A binder for this site on an EthD domain-containing protein from Alphaproteobacteria faced a mixed chemical problem. It had to cover a helical surface where small alanine and glycine residues lay among charged side chains, next to strands bearing both hydrophobic and hydroxyl groups. All structures and binding outcomes here came from computed models of the complex, not from measurement.

The target sequence was: MYIVSVLYPKGNFDLDYYRQSHLPLVDRLLTPEGMSEMAYWQPTEDAPDAPFQLIAELRFADAETAGKALALHGKTTQDDIPNFTSVTPLILTGTLRAG

The starting minibinder, 94 residues long, was: QTAEEVIAEFHREVERFNEEVKELGKGPSAKLQAAASIAFLFVRLMRRVIREFREHPNPSLDSVRAMRRLYQIARDDYRADLLRLHREARRANQ

The two are predicted to dock like this:
Amino acid sequence: MYIVSVLYPKGNFDLDYYRQSHLPLVDRLLTPEGMSEMAYWQPTEDAPDAPFQLIAELRFADAETAGKALALHGKTTQDDIPNFTSVTPLILTGTLRAG
Amino acid sequence: QTAEEVIAEFHREVERFNEEVKELGKGPSAKLQAAASIAFLFVRLMRRVIREFREHPNPSLDSVRAMRRLYQIARDDYRADLLRLHREARRANQ
């Protein structure tokens, strides 16, 4: 299982646009190319020093599938980011392993 | 041409683009730095894809060629944005 994590630092963030427009765009473009799951989470209020406010996690079978999907559509999904936030996300990739 | 030769060419192109992103991303512009950061993550993903092709016992030549072509198209889009933002940042400093 290959994971692409998108980490948004603290700052202005339009969560309604993110949920209503951005996530549907990502799903529409990446799911047909092999994205098997898409989820996000927010650090709890108990972590005021957390460096990130929202973390998205995109799952693919392998790196080739993720690479193809993001080569085809990654820029389009990334160009939408200014519509909901002014912060620059960090993007991390890796192999998701069971413990 | 073998899959191994195409993989090596693909890898050299990715590393050349990484150096280009380093150079174009120099400067104080927040937009430029953000675009460079995103382009670096694309490079990192392509390096992982290339590593998996190399670890595969019998990689498909057609699959490698197809991924390389998709990489080149995406790279050109990232490069165009970087070049534009780089030029804008330089004009703002003059």
């Amino acid at each position: 299982m290959y994971i692409v994590s998108v980490l948004y630092p603290k700052g202005n963030f339009d969560l309604d646009y993110y949920r209503q427009s951005h996530l549907p765009l990502v799903d529409r473009l990446l799911t047909p190319e092999g994205m098997s799951e898409m989820a996000y989470w927010q650090p709890t209020e108990d972590a005021p020093d957390a460096p990130f406010q929202l973390i998205a996690e995109l799952r693919f079978a392998d790196a080739e599938t993720a690479g193809k999907a993001l080569a085809l559509h990654g820029k389009t999904t990334q160009d939408d980011i200014p519509n909901f936030t002014s912060v620059t996300p960090l993007i991390l990739t890796g192999t998701l392993r069971a413990g | 041409q073998t899959a191994e030769e195409v993989i090596a060419e693909f890898h050299r192109e990715v590393e050349r683009f990484n150096e280009e992103v380093k150079e174009l991303g120099k400067g104080p512009s927040a937009k430029l730095q953000a675009a460079a950061s995103i382009a670096f993550l694309f490079v990192r993903l392509m390096r992982r894809v290339i590593r998996e092709f190399r670890e595969h016992p019998n990689p498909s030549l057609d699959s490698v060629r197809a991924m390389r072509r998709l990489y080149q198209i995406a790279r050109d889009d990232y490069r165009a944005d970087l070049l534009r933002l780089h030029r804008e940042a330089r004009r703002a400093n003059q």

Each step introduced mutations into the best binder so far, called the reference, which at first was the starting design.

The first step put arginine in place of Ile38 and isoleucine in place of Val49 on helix 2, and lysine in place of Ala74 on helix 3. The old residues had touched target Gln78, Ala63 and Ala71, respectively. Carrying these mutations, the binder was predicted to bind worse than the reference. No reliable pose emerged, so contacts could not explain the loss.

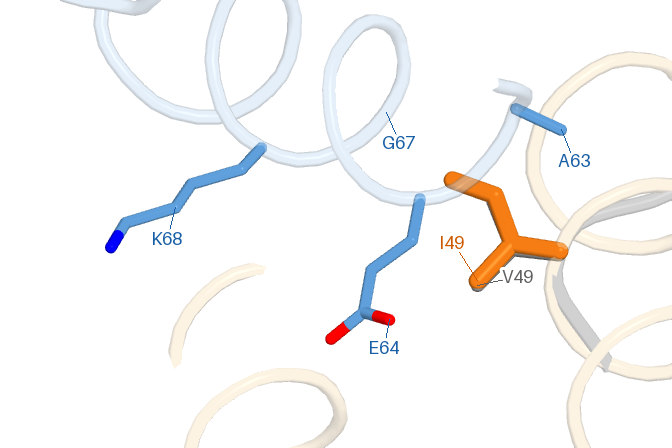
Isoleucine in place of Val49 is laid onto the earlier pose near target Ala63, Glu64, Gly67 and Lys68, with the old side chain gray, the new orange and the target blue. Only one of the repeated predictions is pictured each time, with dashes for its possible hydrogen bonds; the text follows the consensus of the predictions, so the two can differ.

Next came asparagine in place of Ile38, which had rested against target Gln78. The computed comparison with the reference came out worse. The variant could not be placed with confidence, though this early interface may have depended on isoleucine's hydrophobic surface.

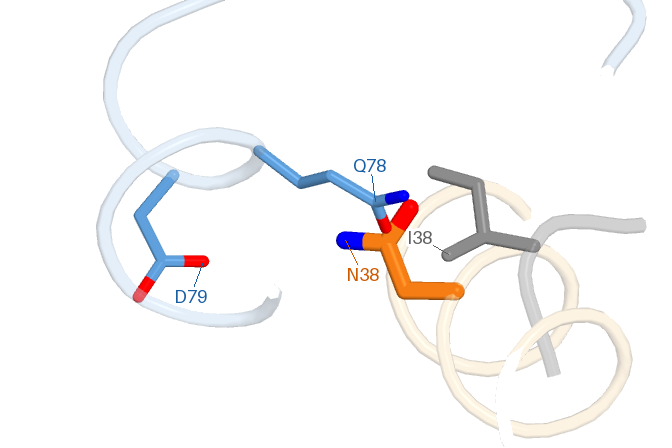
Asparagine in place of Ile38 is shown with target Gln78 and Asp79.

The third step combined serine in place of Ala34, methionine in place of Ile38 and, on helix 3, alanine in place of Met67. Ala34 had met target Thr88, Ile38 target Gln78, and Met67 target Gly67 and Lys68. The binder bearing them was expected to engage less tightly than the reference. Its pose was uncertain, and no single mutation could be blamed.

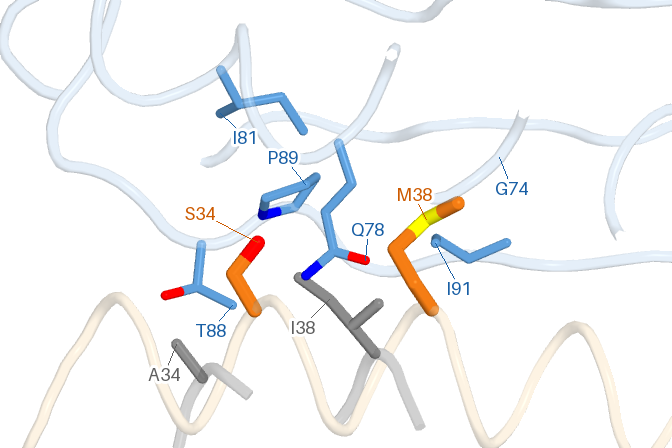
Methionine in place of Ile38 and serine in place of Ala34 appear near target Gln78, Thr88 and Ile91.

Glutamate then went in place of both Phe53, which had leaned on target Glu64, and Asp81, which had formed a salt bridge with target Lys75 near target Asp79. Predicted affinity turned out lower. Repulsion between binder Glu53 and target Glu64 was conceivable, but there was no dependable pose to support it.

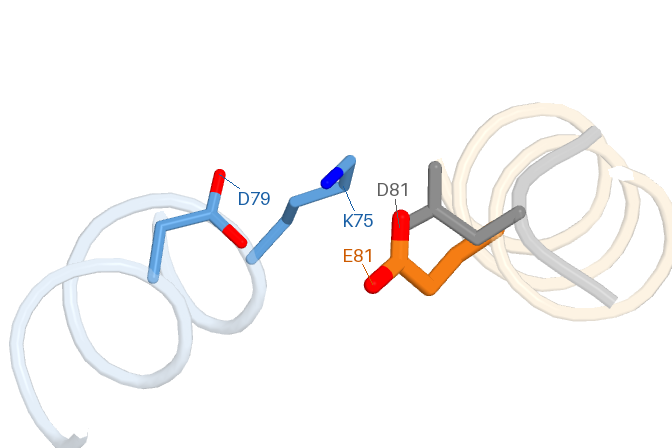
Glutamate in place of Asp81 is shown with target Lys75 and Asp79.

The fifth step put aspartate in place of Arg48, a helix 2 residue that had lain against target Tyr2 and Ala63 and hydrogen-bonded to target Thr95. The modelled interaction benefited greatly, and this variant became the reference. Asp48 hydrogen-bonded to target Tyr2 and Thr93, and binder Glu52 reached the backbone of target Ala63, although two helix 3 contacts lapsed. Removing the long, positive arginine probably let helix 2 settle better, which may have mattered more than aspartate's own bonds.

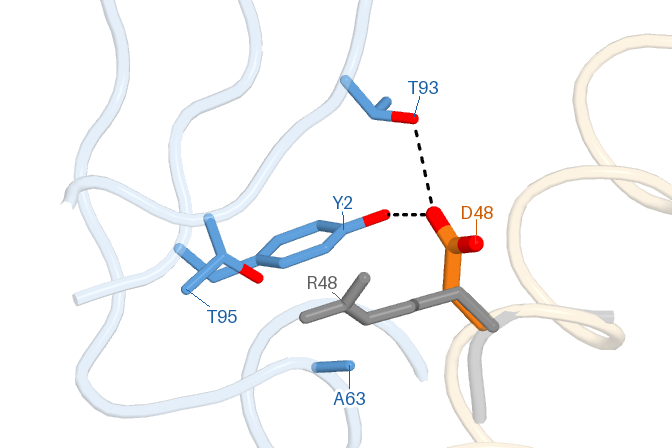
Aspartate in place of Arg48 appears with target Tyr2, Ala63, Thr93 and Thr95.

Tyrosine was then tried in place of Met67, which had covered target Gly67 and Lys68. Judged against the reference, it conferred greatly diminished predicted binding. Tyr67 hydrogen-bonded to the target backbone at Glu64 and Lys68 but did not cover the glycine, and binder Asp48 lost its bond to target Thr93. In this setting, the rigid ring perhaps fitted the helical surface less readily than flexible methionine.

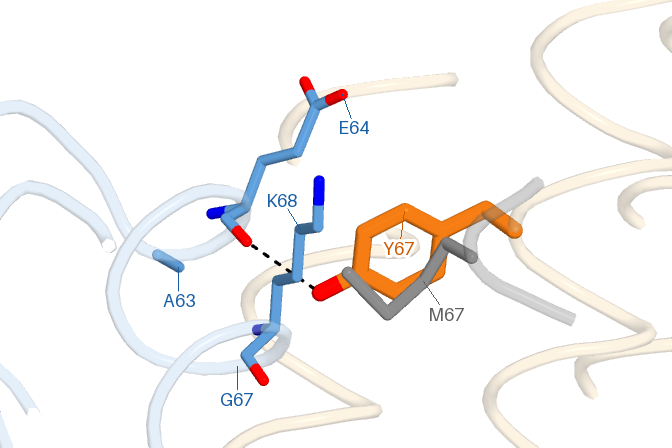
Tyrosine in place of Met67 is shown with target Ala63, Glu64, Gly67 and Lys68.

The seventh step brought asparagine in place of Ile38, lysine in place of His56 in a loop, and glutamate in place of Ala66 on helix 3. Only Ile38 had held a steady contact, with target Gln78. Carrying all three, the binder was predicted to bind better, and it became the reference. Asn38 kept that contact, Lys56 formed a salt bridge with target Glu64, and Glu66 found no regular partner. Binder Asp77 and Tyr78 also regained target Lys75 and Gln78. Since asparagine alone had hurt the starting design, the salt bridge was a plausible contributor, but it was never isolated.

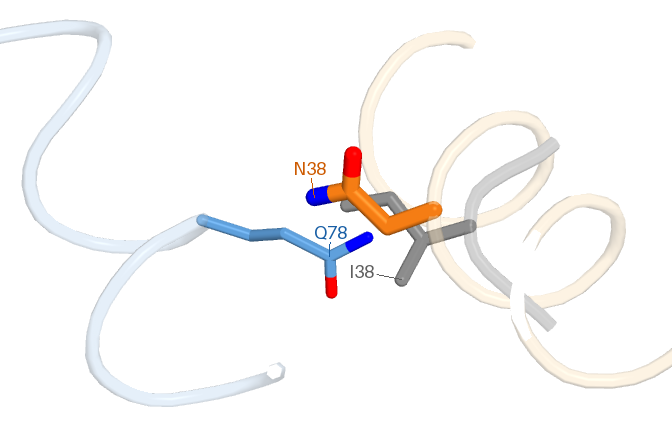
Asparagine in place of Ile38 appears beside target Gln78.

Glutamate in place of Ala8 altered a helix 1 position with no lasting target contact. Variant and reference were computed to be about equivalent, so alanine stayed. Glu8 also made no steady contact, presumably lying too far away to matter.

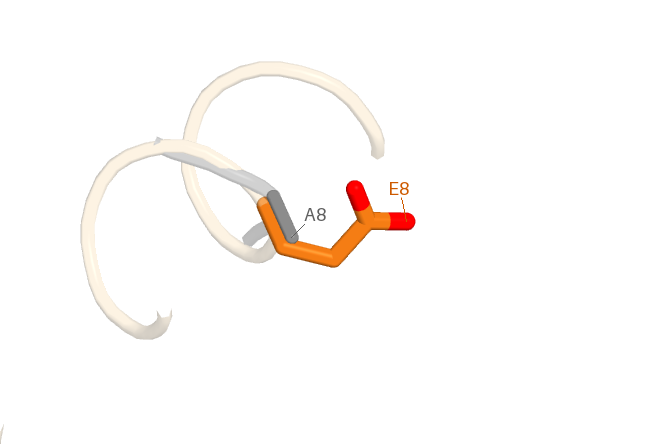
Glutamate in place of Ala8 is shown with no target residue near enough to draw.

The ninth step paired glutamate in place of Asp48, the partner of target Tyr2 and Thr93, with alanine in place of Met67, which had lain over target Gly67 and Lys68. This binder was modelled as engaging far less tightly than the reference. Both new side chains merely grazed the target, and binder Val49, Asp77 and Tyr78 each lost a packing contact. Alanine may have left a hollow over the glycine, which has no side chain to fill one, although the two effects were not separated.

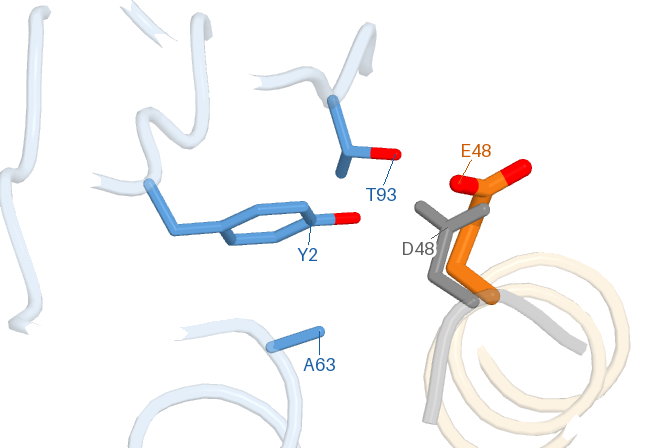
Glutamate in place of Asp48 appears with target Tyr2, Ala63 and Thr93.

Next, glutamate went in place of Arg44, which had hydrogen-bonded from helix 2 to the backbone of target Ile91. Predicted affinity was essentially unchanged, and the reference stood. Glu44 had no steady partner, suggesting that the bond had been worth little, as is common where water can substitute.

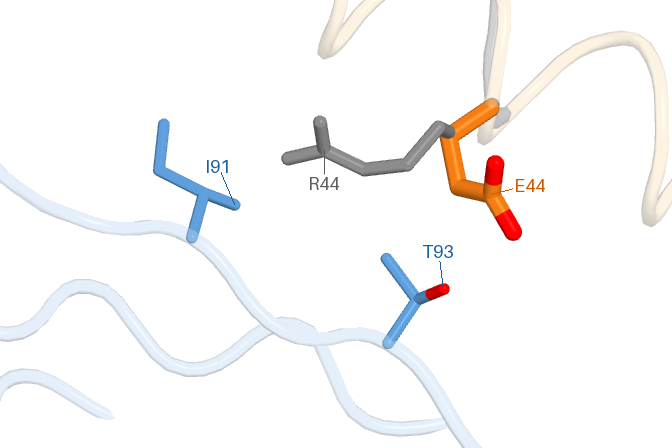
Glutamate in place of Arg44 is shown with target Ile91 and Thr93.

The eleventh step put isoleucine in place of Phe42 and glycine in place of both Asp48 and binder Leu70. Phe42 had touched target Ala71, Asp48 target Tyr2 and Thr93, and Leu70 target Lys68. The modelled interaction was largely unaffected, and the mutations were not kept. Ile42 still reached target Ala71, while the glycines hardly met the target. Unless opposing effects cancelled, aspartate's hydrogen bonds were dispensable, which pointed to arginine's removal as the source of the earlier gain.

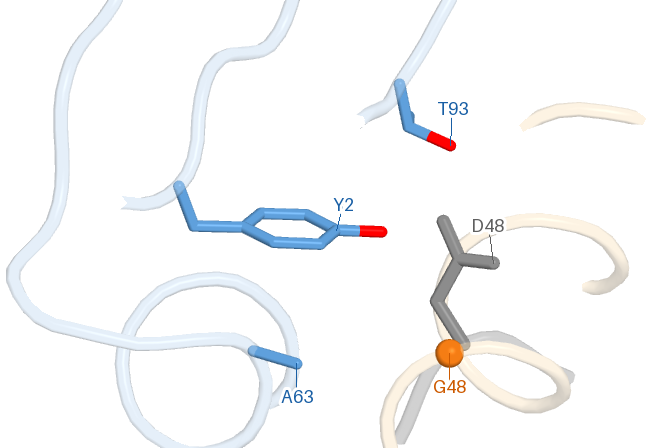
Glycine in place of Asp48 appears with target Tyr2, Ala63 and Thr93.

Then came valine in place of Leu41, asparagine in place of Phe53 and aspartate in place of Met67. Leu41 had rested on target Ile91, Phe53 on target Glu64, and Met67 on target Gly67 and Lys68. Judged against the reference, the set diminished predicted binding. Val41 kept its partner, Asn53 did not, and Asp67 formed a salt bridge with target Lys68 while approaching the like charge of target Glu64. Repulsion and lost hydrophobic cover probably outweighed the bridge.

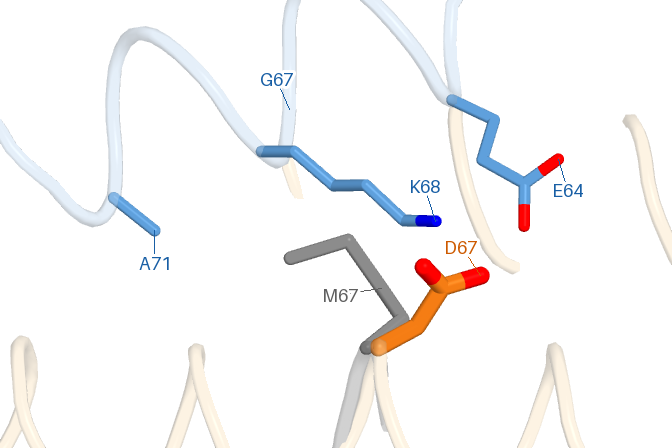
Aspartate in place of Met67 is shown with target Glu64, Gly67, Lys68 and Ala71.

The thirteenth step combined phenylalanine in place of Leu41, aspartate in place of Ser63 and tyrosine in place of Met67. Leu41 had contacted target Ile91, Ser63 had brushed target Glu64, and Met67 had covered target Gly67 and Lys68. Carrying these, the binder was expected to bind much like the reference, which was retained. Phe41 reached target Val4, Leu70, Ile91 and Thr93, Asp63 made no steady contact, and Tyr67 this time covered the glycine. Because tyrosine alone had been costly, its companions seemed to compensate, perhaps through phenylalanine's wider reach.

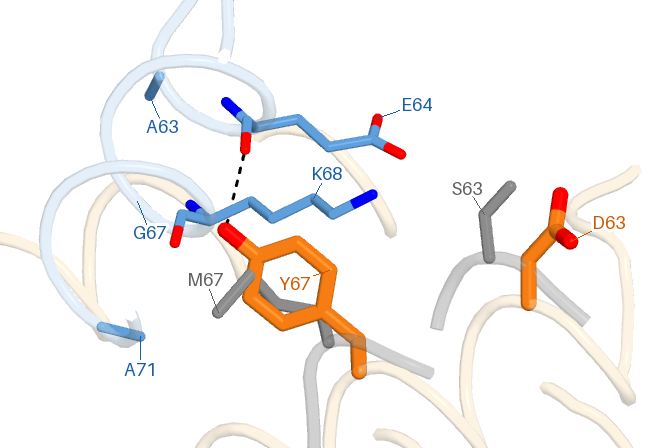
Tyrosine in place of Met67 and aspartate in place of Ser63 appear near target Glu64, Gly67 and Lys68.

Methionine in place of Asn38, glutamine in place of Met46 and isoleucine in place of binder Leu70 followed. The old residues had touched target Gln78, Gly67 and Lys68, respectively. Set beside the reference, the variant was computed to be worse. Met38 added target Ile91, Gln46 hydrogen-bonded to the backbone of target Gly67, and Ile70 met target Lys68 and Leu72, but binder Asp48, Val49 and Tyr78 each lost a contact. Stripping water from a polar amide at position 46 may have cost more than its bond repaid.

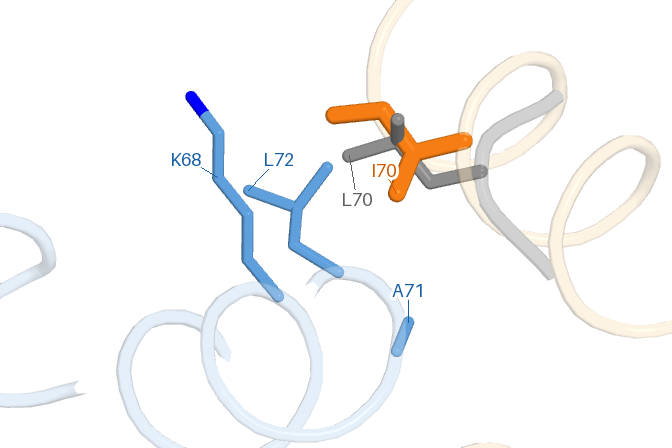
Isoleucine in place of binder Leu70 is shown with target Lys68, Ala71 and Leu72.

The fifteenth step put serine in place of Gly25, a helix 1 residue without steady target contact, and phenylalanine in place of Leu41, the helix 2 neighbour of target Ile91. The binder bearing both was predicted to engage more tightly and became the reference. Ser25 stayed out of the interface, while Phe41 spanned target Val4, Ile91 and Thr93 on the strands and target Leu70 on the helix. The larger ring probably filled this junction better, though an indirect effect of serine was not excluded.

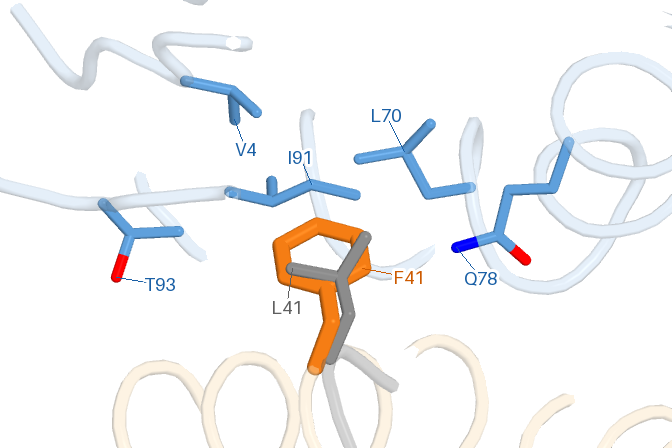
Phenylalanine in place of Leu41 appears with target Val4, Leu70, Ile91 and Thr93.

Glutamate next went in place of both Asp48, which had bonded to target Tyr2 and Thr93, and Asp77, which had touched target Lys75. Computed affinity turned out about the same, so neither was kept. Glu77 held its contact, Glu48 only skimmed the target, and binder Phe41 and Arg44 each lost a contact. Again, the hydrogen bonds at position 48 appeared to be optional.

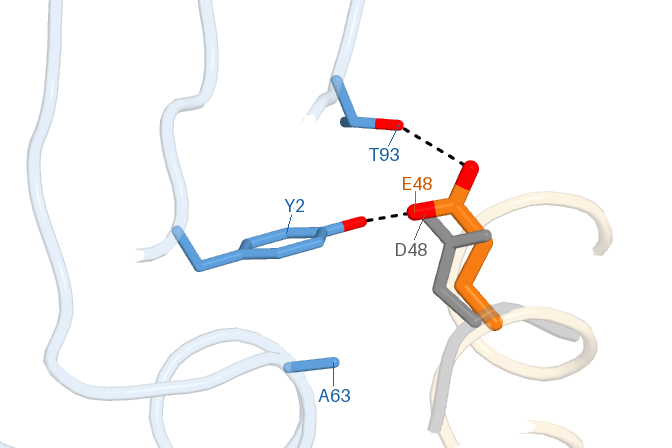
Glutamate in place of Asp48 is shown with target Tyr2, Ala63 and Thr93.

The seventeenth step put glutamine in place of Asn38, which had lain against target Gln78. The predicted interaction was practically unaffected, and asparagine remained. Gln38 met the same residue, so the longer amide apparently added nothing.

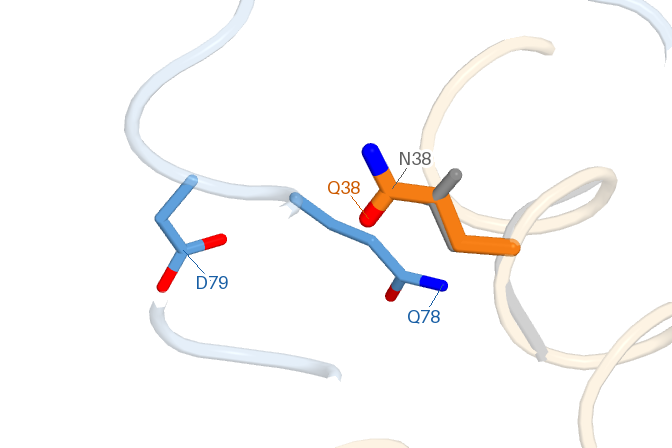
Glutamine in place of Asn38 appears with target Gln78 and Asp79.

The best design overall came from the fifteenth step: QTAEEVIAEFHREVERFNEEVKELSKGPSAKLQAAASNAFFFVRLMRDVIREFREKPNPSLDSVREMRRLYQIARDDYRADLLRLHREARRANQ

It carried Ser25, Asn38, Phe41, Asp48, Lys56 and Glu66, had a confidently modelled interface, and was predicted to bind far better than the start.

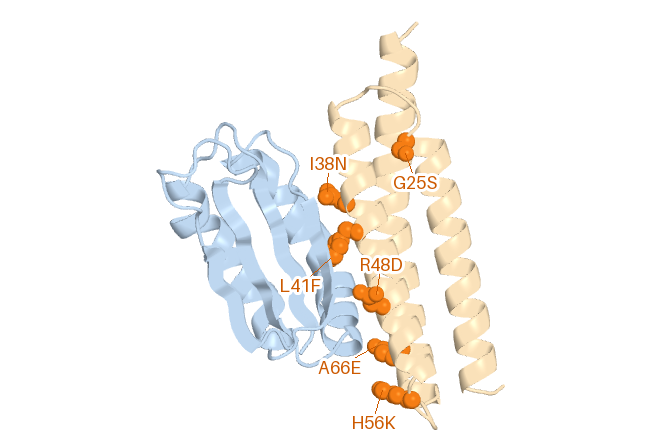
The final complex shows the target in pale blue and the binder in pale orange, with side chains that differ from the start as orange spheres.

Taken together, the predictions favored a hydrophobic centre with polar edges. Binder Phe42, Leu45, Met46, Val49 and Ala74 covered the small residues of the target helix. The best design had an aromatic ring at position 41, between the target's helix and strands, and flexible methionine at 67, over target Gly67. Position 48 favored aspartate over arginine, with glycine and glutamate tolerated in some combinations, while position 38 accepted either amide in the improved interface. At the edges, the favored charges complemented the target's, with Lys56 facing target Glu64 and Asp81 facing target Lys75. The predictions argued most clearly against arginine at 48 and tyrosine alone at 67 and, less certainly because mutations came together, against shrinking or charging Met67 or making Met46 and Phe53 polar.